User: I have a 64-residue minibinder whose target is a HIT domain-containing protein. How does the starting design sit on it?

Target: MRYSKPIAESNPFTLDPRLAHDTLRLGALDLCDVLLFDDSRYDWVILVPRVADCVELLDLDADQQILLATEIKYISERLKQRQPSAKLNIGALGNVVSQLHVHILLRHPDDPAWPGPVWGHSPAQRHSNDSAAQRLADFREFLF

Starting design: MMITFEYKGEKLFAYDEDGNEYAERNKFGATLLFDFVTSDALTSQIVKDMREIYKIFYELDKKQ

Structure prediction before any mutation:
Amino acid sequence: MRYSKPIAESNPFTLDPRLAHDTLRLGALDLCDVLLFDDSRYDWVILVPRVADCVELLDLDADQQILLATEIKYISERLKQRQPSAKLNIGALGNVVSQLHVHILLRHPDDPAWPGPVWGHSPAQRHSNDSAAQRLADFREFLF
Amino acid sequence: MMITFEYKGEKLFAYDEDGNEYAERNKFGATLLFDFVTSDALTSQIVKDMREIYKIFYELDKKQ
Repeated sequence: MRYSKPIAESNPFTLDPRLAHDTLRLGALDLCDVLLFDDSRYDWVILVPRVADCVELLDLDADQQILLATEIKYISERLKQRQPSAKLNIGALGNVVSQLHVHILLRHPDDPAWPGPVWGHSPAQRHSNDSAAQRLADFREFLF
Repeated sequence: MMITFEYKGEKLFAYDEDGNEYAERNKFGATLLFDFVTSDALTSQIVKDMREIYKIFYELDKKQ
């Protein structure tokens, strides 16, 4: 089945520049942009609802909150399928970047921050250009 | 710009006017965007359009 239409630009949502700077774009879900946090030490996904002026979970309406929960589940399942023994950490921390964003990452007893939280532990180890391309291709294959 | 949508194998594909694949959405709502999709406004609009069109084609395909 085929259909053609013109594309019209109308959504006021803009990804926060700090999130854009610190991440690599994986793709999109129906509500959220899907980002890989640029730290080669972790399998760390960030979901950002494409909703203008969204700071807190309560700024999402009921249907959007259900959709967000569904999308968190979708990412979580695929991460765990890849590494079943890893522990999921899920959180939203808005003190530095106020735009609502949800972290979903795998934790291991061998990781640098274990058993503490990753936030504030140590500076990110950004990917090289070649390793970024490899990580993006790998993550896109199992998430999309 | 005109975007052509094609539903095949429970996926929705989006092509630009030159026939280049622009985006690809699976049945779970995961959309792969290709490198020439660069603006937040374009991303938001294509994902919205693909979700709406996918629902229509999915329902039509189920009736057959």

Reply: The structures and binding effects here all come from computation, with nothing measured. The binder's first strand, Met1 to Tyr7, pairs through backbone hydrogen bonds with the target's first seven residues, running the opposite way. Its fourth strand pairs with the target around Ala28 and Asp30, while binder Ala30 and Leu32 rest against target Phe144. The binder's helix adds packing and salt bridges to target Lys5, Arg25 and Asp30.

User: Is the variant with Phe28→Lys, Thr31→Phe and Ser44→Asp a gain or a loss for binding?

Reply: Seemingly a large loss, with no reliable binding arrangement predicted. In the starting design, binder Phe28 lies against target Tyr74, Thr31 pairs with target Ala28, and Ser44 touches target Asn11. Two new charges and a bulky ring arrive together, so the cause cannot be singled out.

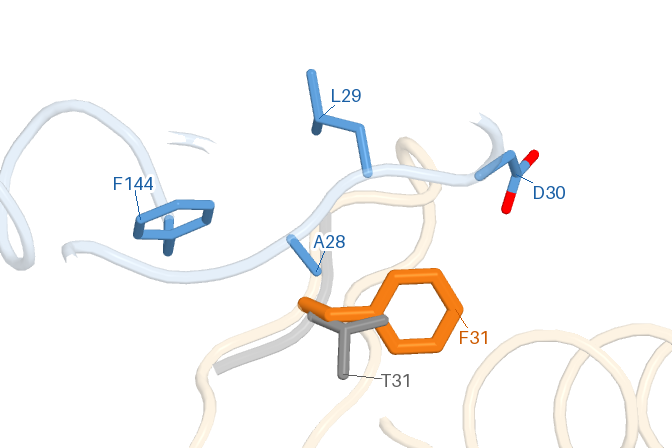
Thr31→Phe near target Ala28, Leu29, Asp30 and Phe144, with the old side chain gray, the new one orange and target residues blue. Only one of the repeated predictions is pictured each time, with dashes for its possible hydrogen bonds; the text follows the consensus of the predictions, so the two can differ.

User: Compared with the running best, do Tyr7→Arg and Arg51→Met improve binding?

Reply: No, predicted binding declines sharply, and the binder finds no convincing placement. Binder Tyr7 ordinarily packs and pairs with target Met1, while Arg51 forms a salt bridge with target Asp30. Methionine cannot supply that charge, and arginine replaces an aromatic packing surface. Either could contribute.

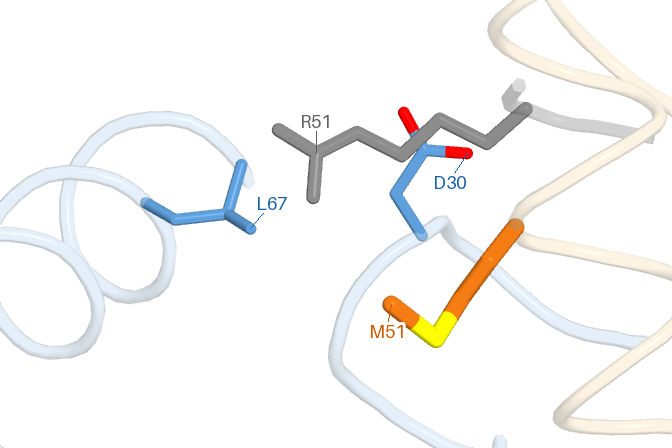
Arg51→Met laid onto the earlier design's pose, beside target Asp30 and Leu67.

User: Is Arg25→Tyr with Phe57→Leu a gain-of-affinity combination?

Reply: No, it greatly reduces predicted affinity, leaving the complex uncertain. Binder Arg25 supplies another salt bridge to target Asp30, which neutral tyrosine cannot replace. Binder Phe57, on the helix, covers target Met1, Arg2 and Tyr3, and leucine offers less surface. Their separate effects are unknown.

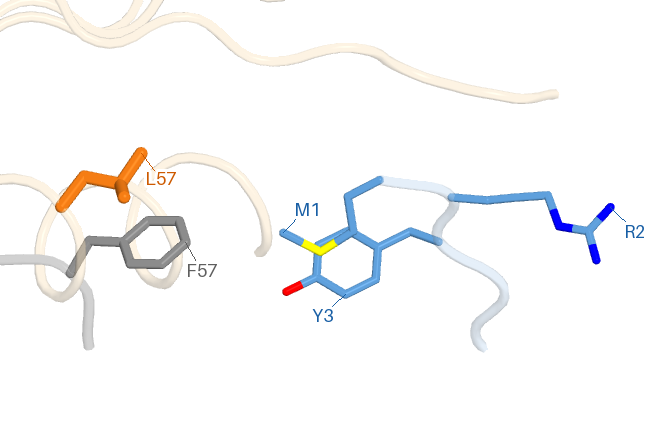
Phe57→Leu beside target Met1, Arg2 and Tyr3.

User: Does the variant with Leu33→Glu, Ala41→Val and Arg51→His bind more tightly than the running best?

Reply: No, far less tightly by prediction, with no dependable pose. In the running best, binder Leu33 only grazes target Arg25 and Ala28, and Ala41 sits against target Glu9. Valine might crowd that spot, and histidine is a short, mostly neutral substitute for the arginine that reaches target Asp30.

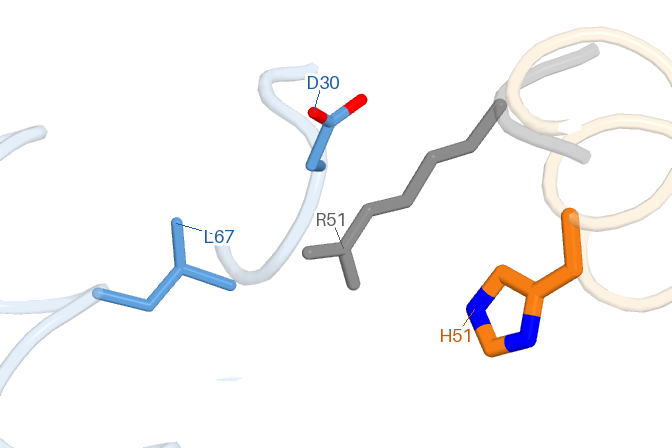
Arg51→His overlaid on the earlier design's pose, with target Asp30 and Leu67.

User: Are Thr31→Val and Asp40→Glu harmful or helpful together?

Reply: Harmful, the prediction suggests. Binder Val31 keeps threonine's backbone bond and packing with target Ala28. Binder Glu40 packs on target Phe13 and Leu15, but loses aspartate's salt bridge to target Arg25 and hydrogen bond to the Leu15 backbone, while staying near the like-charged target Asp33. The longer acid is the likelier culprit.

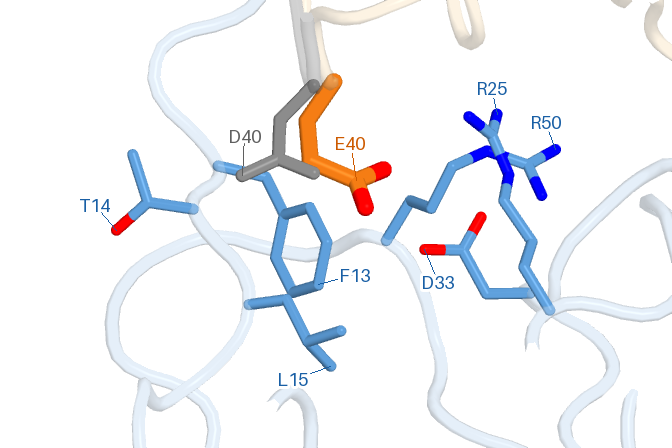
Asp40→Glu among target Phe13, Thr14, Leu15, Arg25, Asp33 and Arg50.

User: Is Phe5→Met with Ala41→Val predicted to improve on the running best?

Reply: No, it is a big step backward, with no trustworthy docking predicted. Binder Phe5 pairs with target Tyr3 and packs on target Lys5, and flexible methionine may support that strand less well. Binder Val41, which replaces the alanine beside target Glu9, appears in a second poor variant, though again with company.

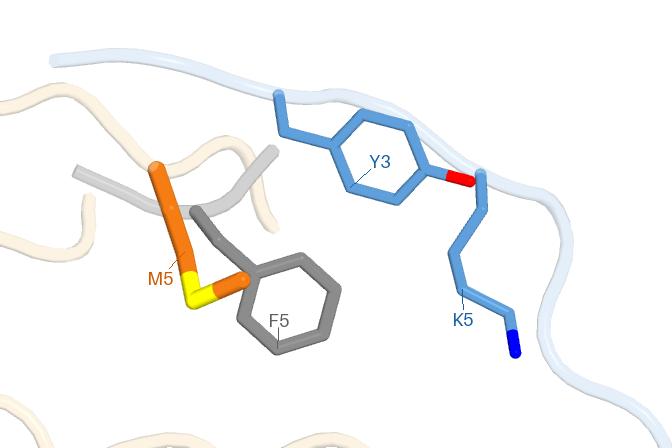
Phe5→Met placed on the earlier design's pose, near target Tyr3 and Lys5.

User: Do Thr31→Tyr and Arg51→Asn amount to a gain or a loss?

Reply: Seemingly neither; the prediction is a wash, so the starting design stays. Binder Tyr31 keeps the pairing with target Ala28, adds packing on target Leu29 and Asp30, and hydrogen-bonds to the latter. Binder Asn51 gives up the salt bridge and scarcely reaches that aspartate. One change may offset the other. Evidently position 31 can hold a ring, and Arg51 is not always essential.

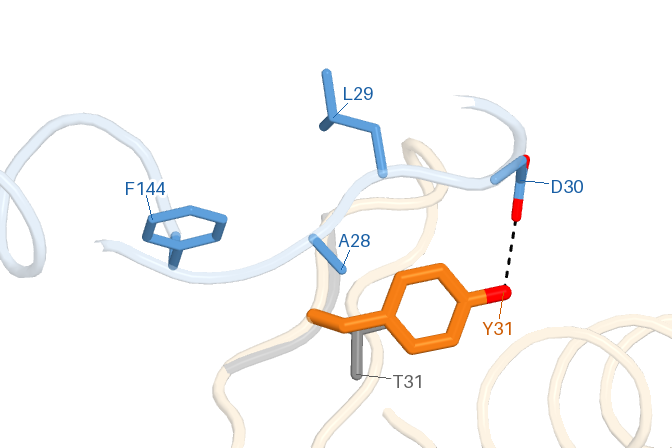
Thr31→Tyr beside target Ala28, Leu29, Asp30 and Phe144.

User: Against the running best, is binding improved by Phe28→Asn, Thr31→Val and Phe57→Lys?

Reply: Yes, predicted binding improves, and all three carry forward in the new running best. Binder Asn28 still touches target Tyr74, and Val31 still pairs with target Ala28. Binder Lys57 has no lasting contact where phenylalanine covered the target's first residues. Elsewhere, binder Glu52 gains a salt bridge to target Lys5 and Leu33 meets target Gly27, while binder Glu6 loses its bridge to target Arg2. Valine suits strands and asparagine suits turns, which may help, but the contacts do not clearly explain the gain.

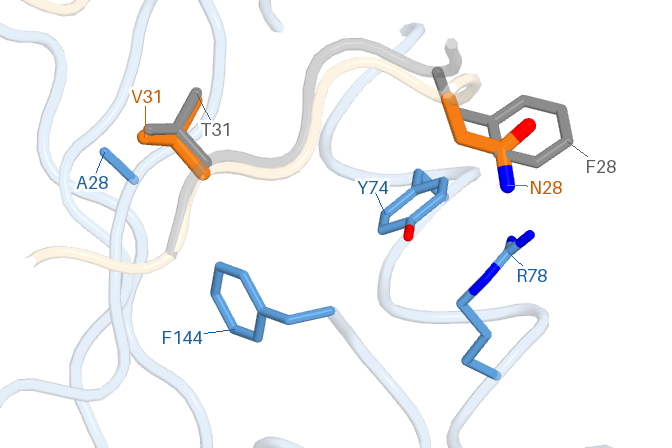
Thr31→Val and Phe28→Asn with target Ala28, Tyr74, Arg78 and Phe144.

User: Do Phe5→Leu, Asn28→Glu and Leu32→Trp raise affinity?

Reply: No, they reduce predicted affinity. Binder Leu5 retains the backbone bond to target Tyr3 but loses the ring's packing on target Lys5. Binder Glu28 stays on target Tyr74 and adds a salt bridge to target Arg78, while Trp32 touches target Arg140 and Phe144 as leucine does. The lost packing may matter, and an extra salt bridge clearly guarantees nothing.

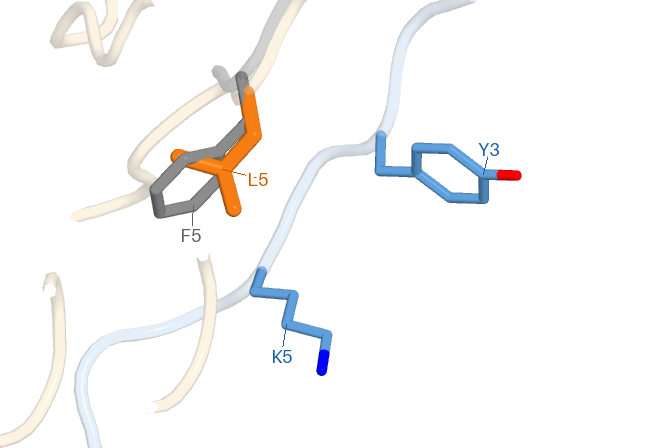
Phe5→Leu next to target Tyr3 and Lys5.

User: With Asn26→Leu and Val31→Phe, is binding tighter than for the running best?

Reply: No, it is predicted to be much weaker, without a credible pose. Binder Asn26 only brushes target Tyr74, Leu143 and Phe144, and Val31 pairs with target Ala28. Phenylalanine at 31 again accompanies a large loss, but since tyrosine is tolerated there in another variant, bulk alone seems an inadequate explanation.

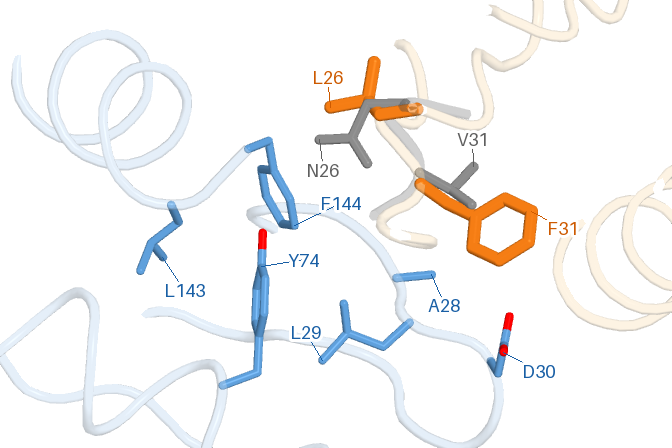
Val31→Phe and Asn26→Leu with target Ala28, Leu29, Asp30, Tyr74, Leu143 and Phe144.

User: Is the pair Met2→Phe and Leu60→Met harmful or helpful?

Reply: Neither, apparently: predicted binding is about level, and the pair is not kept. Binder Phe2 lies along target Ser4, Lys5 and Pro6 just as methionine does, and binder Met60 takes over leucine's contact with target Met1. Both spots seem to accept another hydrophobic side chain.

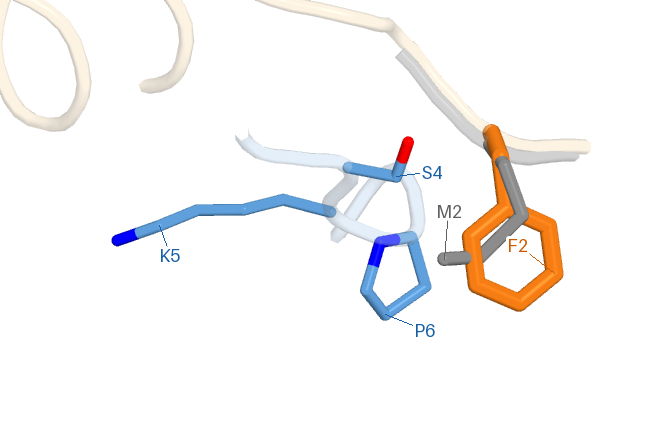
Met2→Phe along target Ser4, Lys5 and Pro6.

User: Are Asp49→Ala and Ile53→Val expected to be an improvement on the running best?

Reply: Yes, a predicted improvement, and both join the running best. Binder Ala49 surrenders a salt bridge to target Lys5 and hardly touches the target, while the smaller Val53 still packs on target Tyr3. Binder Thr4 now meets target Arg2 and Phe5 meets target Ile7, although binder Met1 and Leu42 lose that isoleucine. Smaller helix side chains may let the paired strands settle better, and alanine favors helices, but neither change is tested alone.

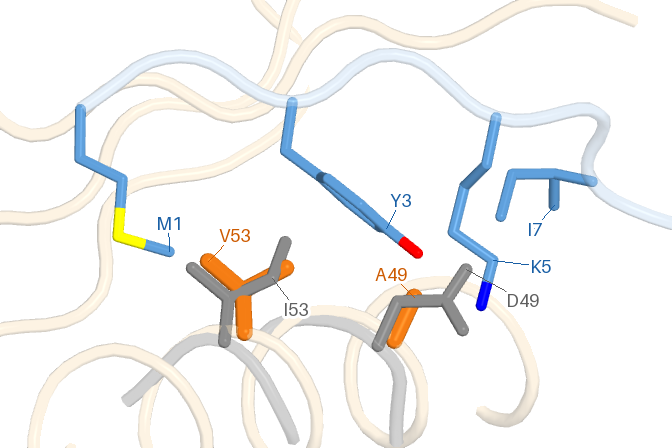
Asp49→Ala and Ile53→Val facing target Met1, Tyr3, Lys5 and Ile7.

User: Is Ile3→Arg with Glu6→Asp a gain or a loss?

Reply: Seemingly a heavy loss, as the prediction settles on no clear complex. Binder Ile3 pairs with target Lys5 and packs on target Ile7, and binder Glu6 rests on target Arg2. Arginine brings positive charge to a hydrophobic contact near a lysine, and aspartate is a poor strand former, so either might unsettle the pairing.

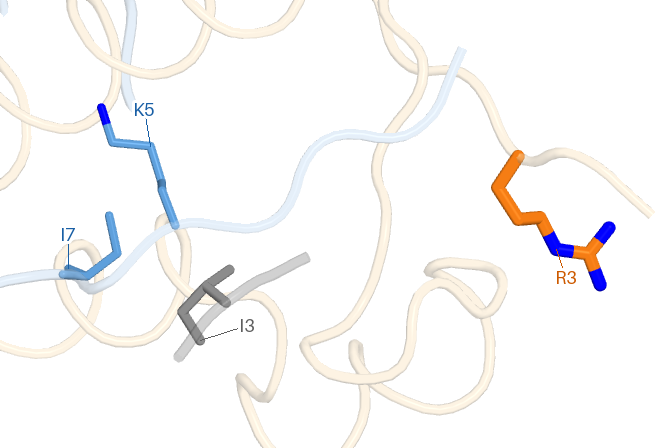
Ile3→Arg superimposed on the earlier design's pose, near target Lys5 and Ile7.

User: Relative to the running best, does binding improve with Ile3→Trp, Phe5→Ile and Asn28→Gln?

Reply: No, predicted binding declines. The first strand slips by two residues: binder Trp3 pairs with target Tyr3 instead of Lys5, and binder Ile5 with target Met1 instead of Tyr3. Binder Met1 loses its backbone bond to target Ile7, while Gln28 keeps the contact with target Tyr74. This suggests that the side chains at 3 and 5 help set the strand's alignment.

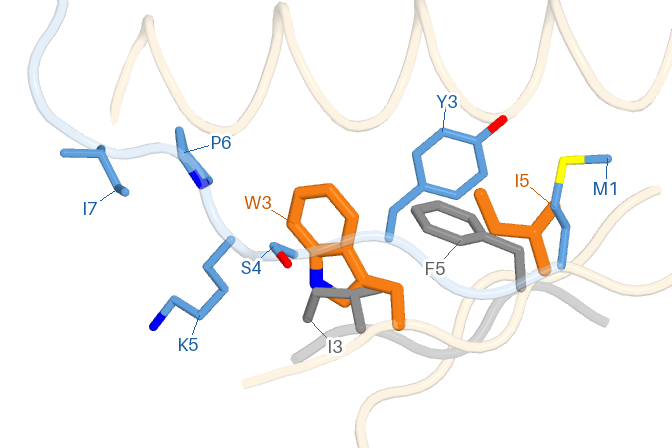
Ile3→Trp and Phe5→Ile alongside target Met1, Tyr3, Ser4, Lys5, Pro6 and Ile7.

User: Is Tyr7→Ile plus Arg25→Asn a gain in affinity?

Reply: No, predicted affinity falls steeply, and the binder's position becomes unclear. Binder Tyr7 closes the strand pairing at target Met1, and binder Arg25 bridges to target Asp30, which asparagine cannot do. Each position now features in two large losses, always alongside another change.

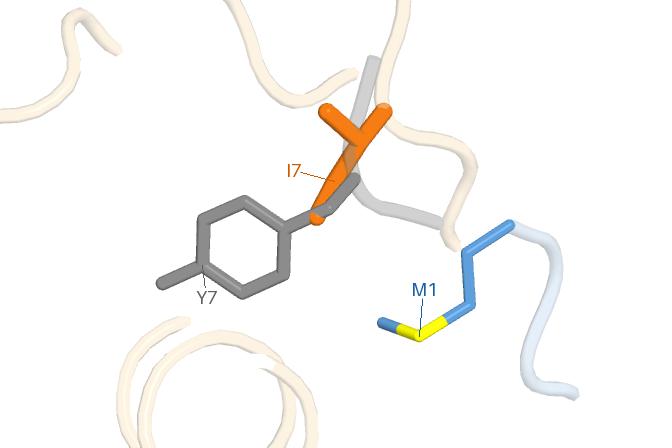
Tyr7→Ile beside target Met1.

User: Does the variant with Met1→Arg and Ser44→Gln hold the target more tightly than the running best?

Reply: No, much less tightly, according to the prediction. Binder Met1 pairs with target Ile7 and packs on target Glu9, whereas Arg1 loses both and merely skims target Lys5, Pro6 and Ile7. Binder Gln44 keeps the contact with target Asn11 and adds a hydrogen bond to target Arg50. Fraying at the strand's end seems the likelier cause.

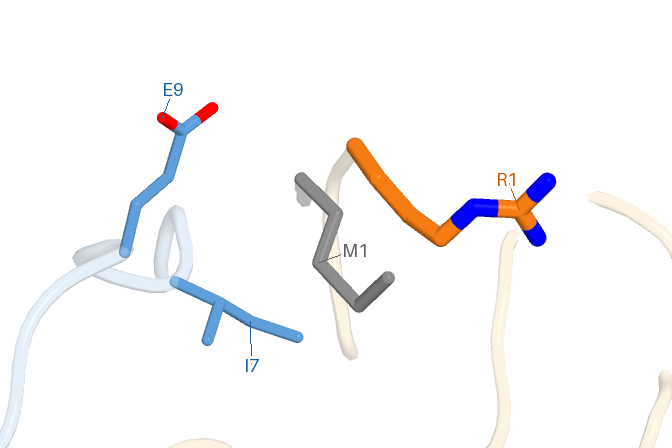
Met1→Arg near target Ile7 and Glu9.

User: Are Ile3→Phe and Val31→Phe harmful or helpful?

Reply: Very harmful, apparently, with no firm pose predicted. The changes replace binder Ile3, against target Ile7, and binder Val31, against target Ala28. Both paired strands thus trade a branched, strand-favoring residue for a ring, though the blame cannot be divided.

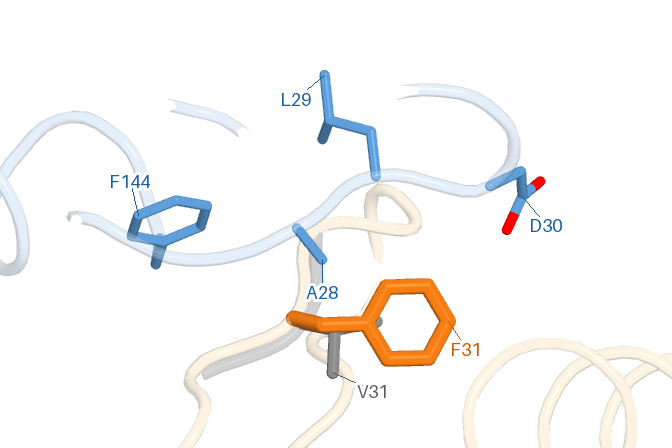
Val31→Phe with target Ala28, Leu29, Asp30 and Phe144.

User: Is the variant with Ala30→Phe and Tyr58→Lys predicted to improve on the running best?

Reply: Yes, a predicted improvement, and both changes are kept. Binder Ala30 touches only target Tyr74 and Phe144, whereas Phe30 also reaches target Leu29, Val34 and Leu143. Binder Lys11, Glu24 and Asn26 now pack on target Phe144 too. Binder position 58 has no stable target contact before or after, so filling this hydrophobic pocket is the likely explanation, though the lysine could contribute.

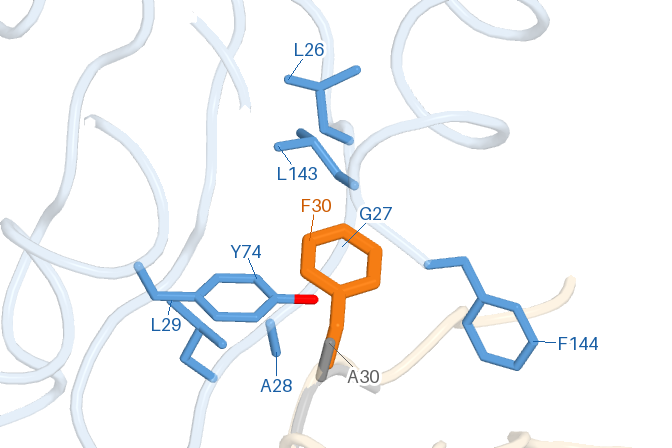
Ala30→Phe among target Leu26, Gly27, Ala28, Leu29, Tyr74, Leu143 and Phe144.

User: Which design is best overall?

Reply: That last variant, which has a confidently modelled interface and is predicted to bind far better than the start. It carries Phe28→Asn, Ala30→Phe, Thr31→Val, Asp49→Ala, Ile53→Val, Phe57→Lys and Tyr58→Lys.

Final design: MMITFEYKGEKLFAYDEDGNEYAERNKNGFVLLFDFVTSDALTSQIVKAMREVYKIKKELDKKQ

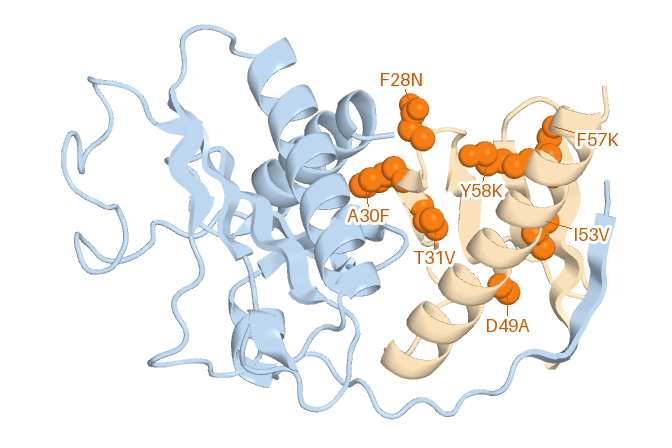
The whole final complex, with the target pale blue, the binder pale orange and side chains that differ from the start as orange spheres.

User: What does this target want from a binder?

Reply: The predictions favor two paired strands backed by hydrophobic packing. Along the target's first seven residues, they favor keeping binder Met1, Ile3, Phe5 and Tyr7, with some freedom at position 2. Beside target Ala28 they favor valine at binder 31, and a large hydrophobic ring at binder 30 for the pocket lined by target Leu29, Val34, Tyr74, Leu143 and Phe144.

Around that core, the favored design has binder Asn28 against target Tyr74, Arg25 and Arg51 bridging to target Asp30, the short Asp40 bridging to target Arg25, and small side chains at binder 41, 49 and 53. The predictions discourage arginine at binder 1, 3 or 7, phenylalanine at 31, a longer acid at 40, and anything that shifts the first strand's pairing. Because the changes always come in groups, each single-position preference remains an inference.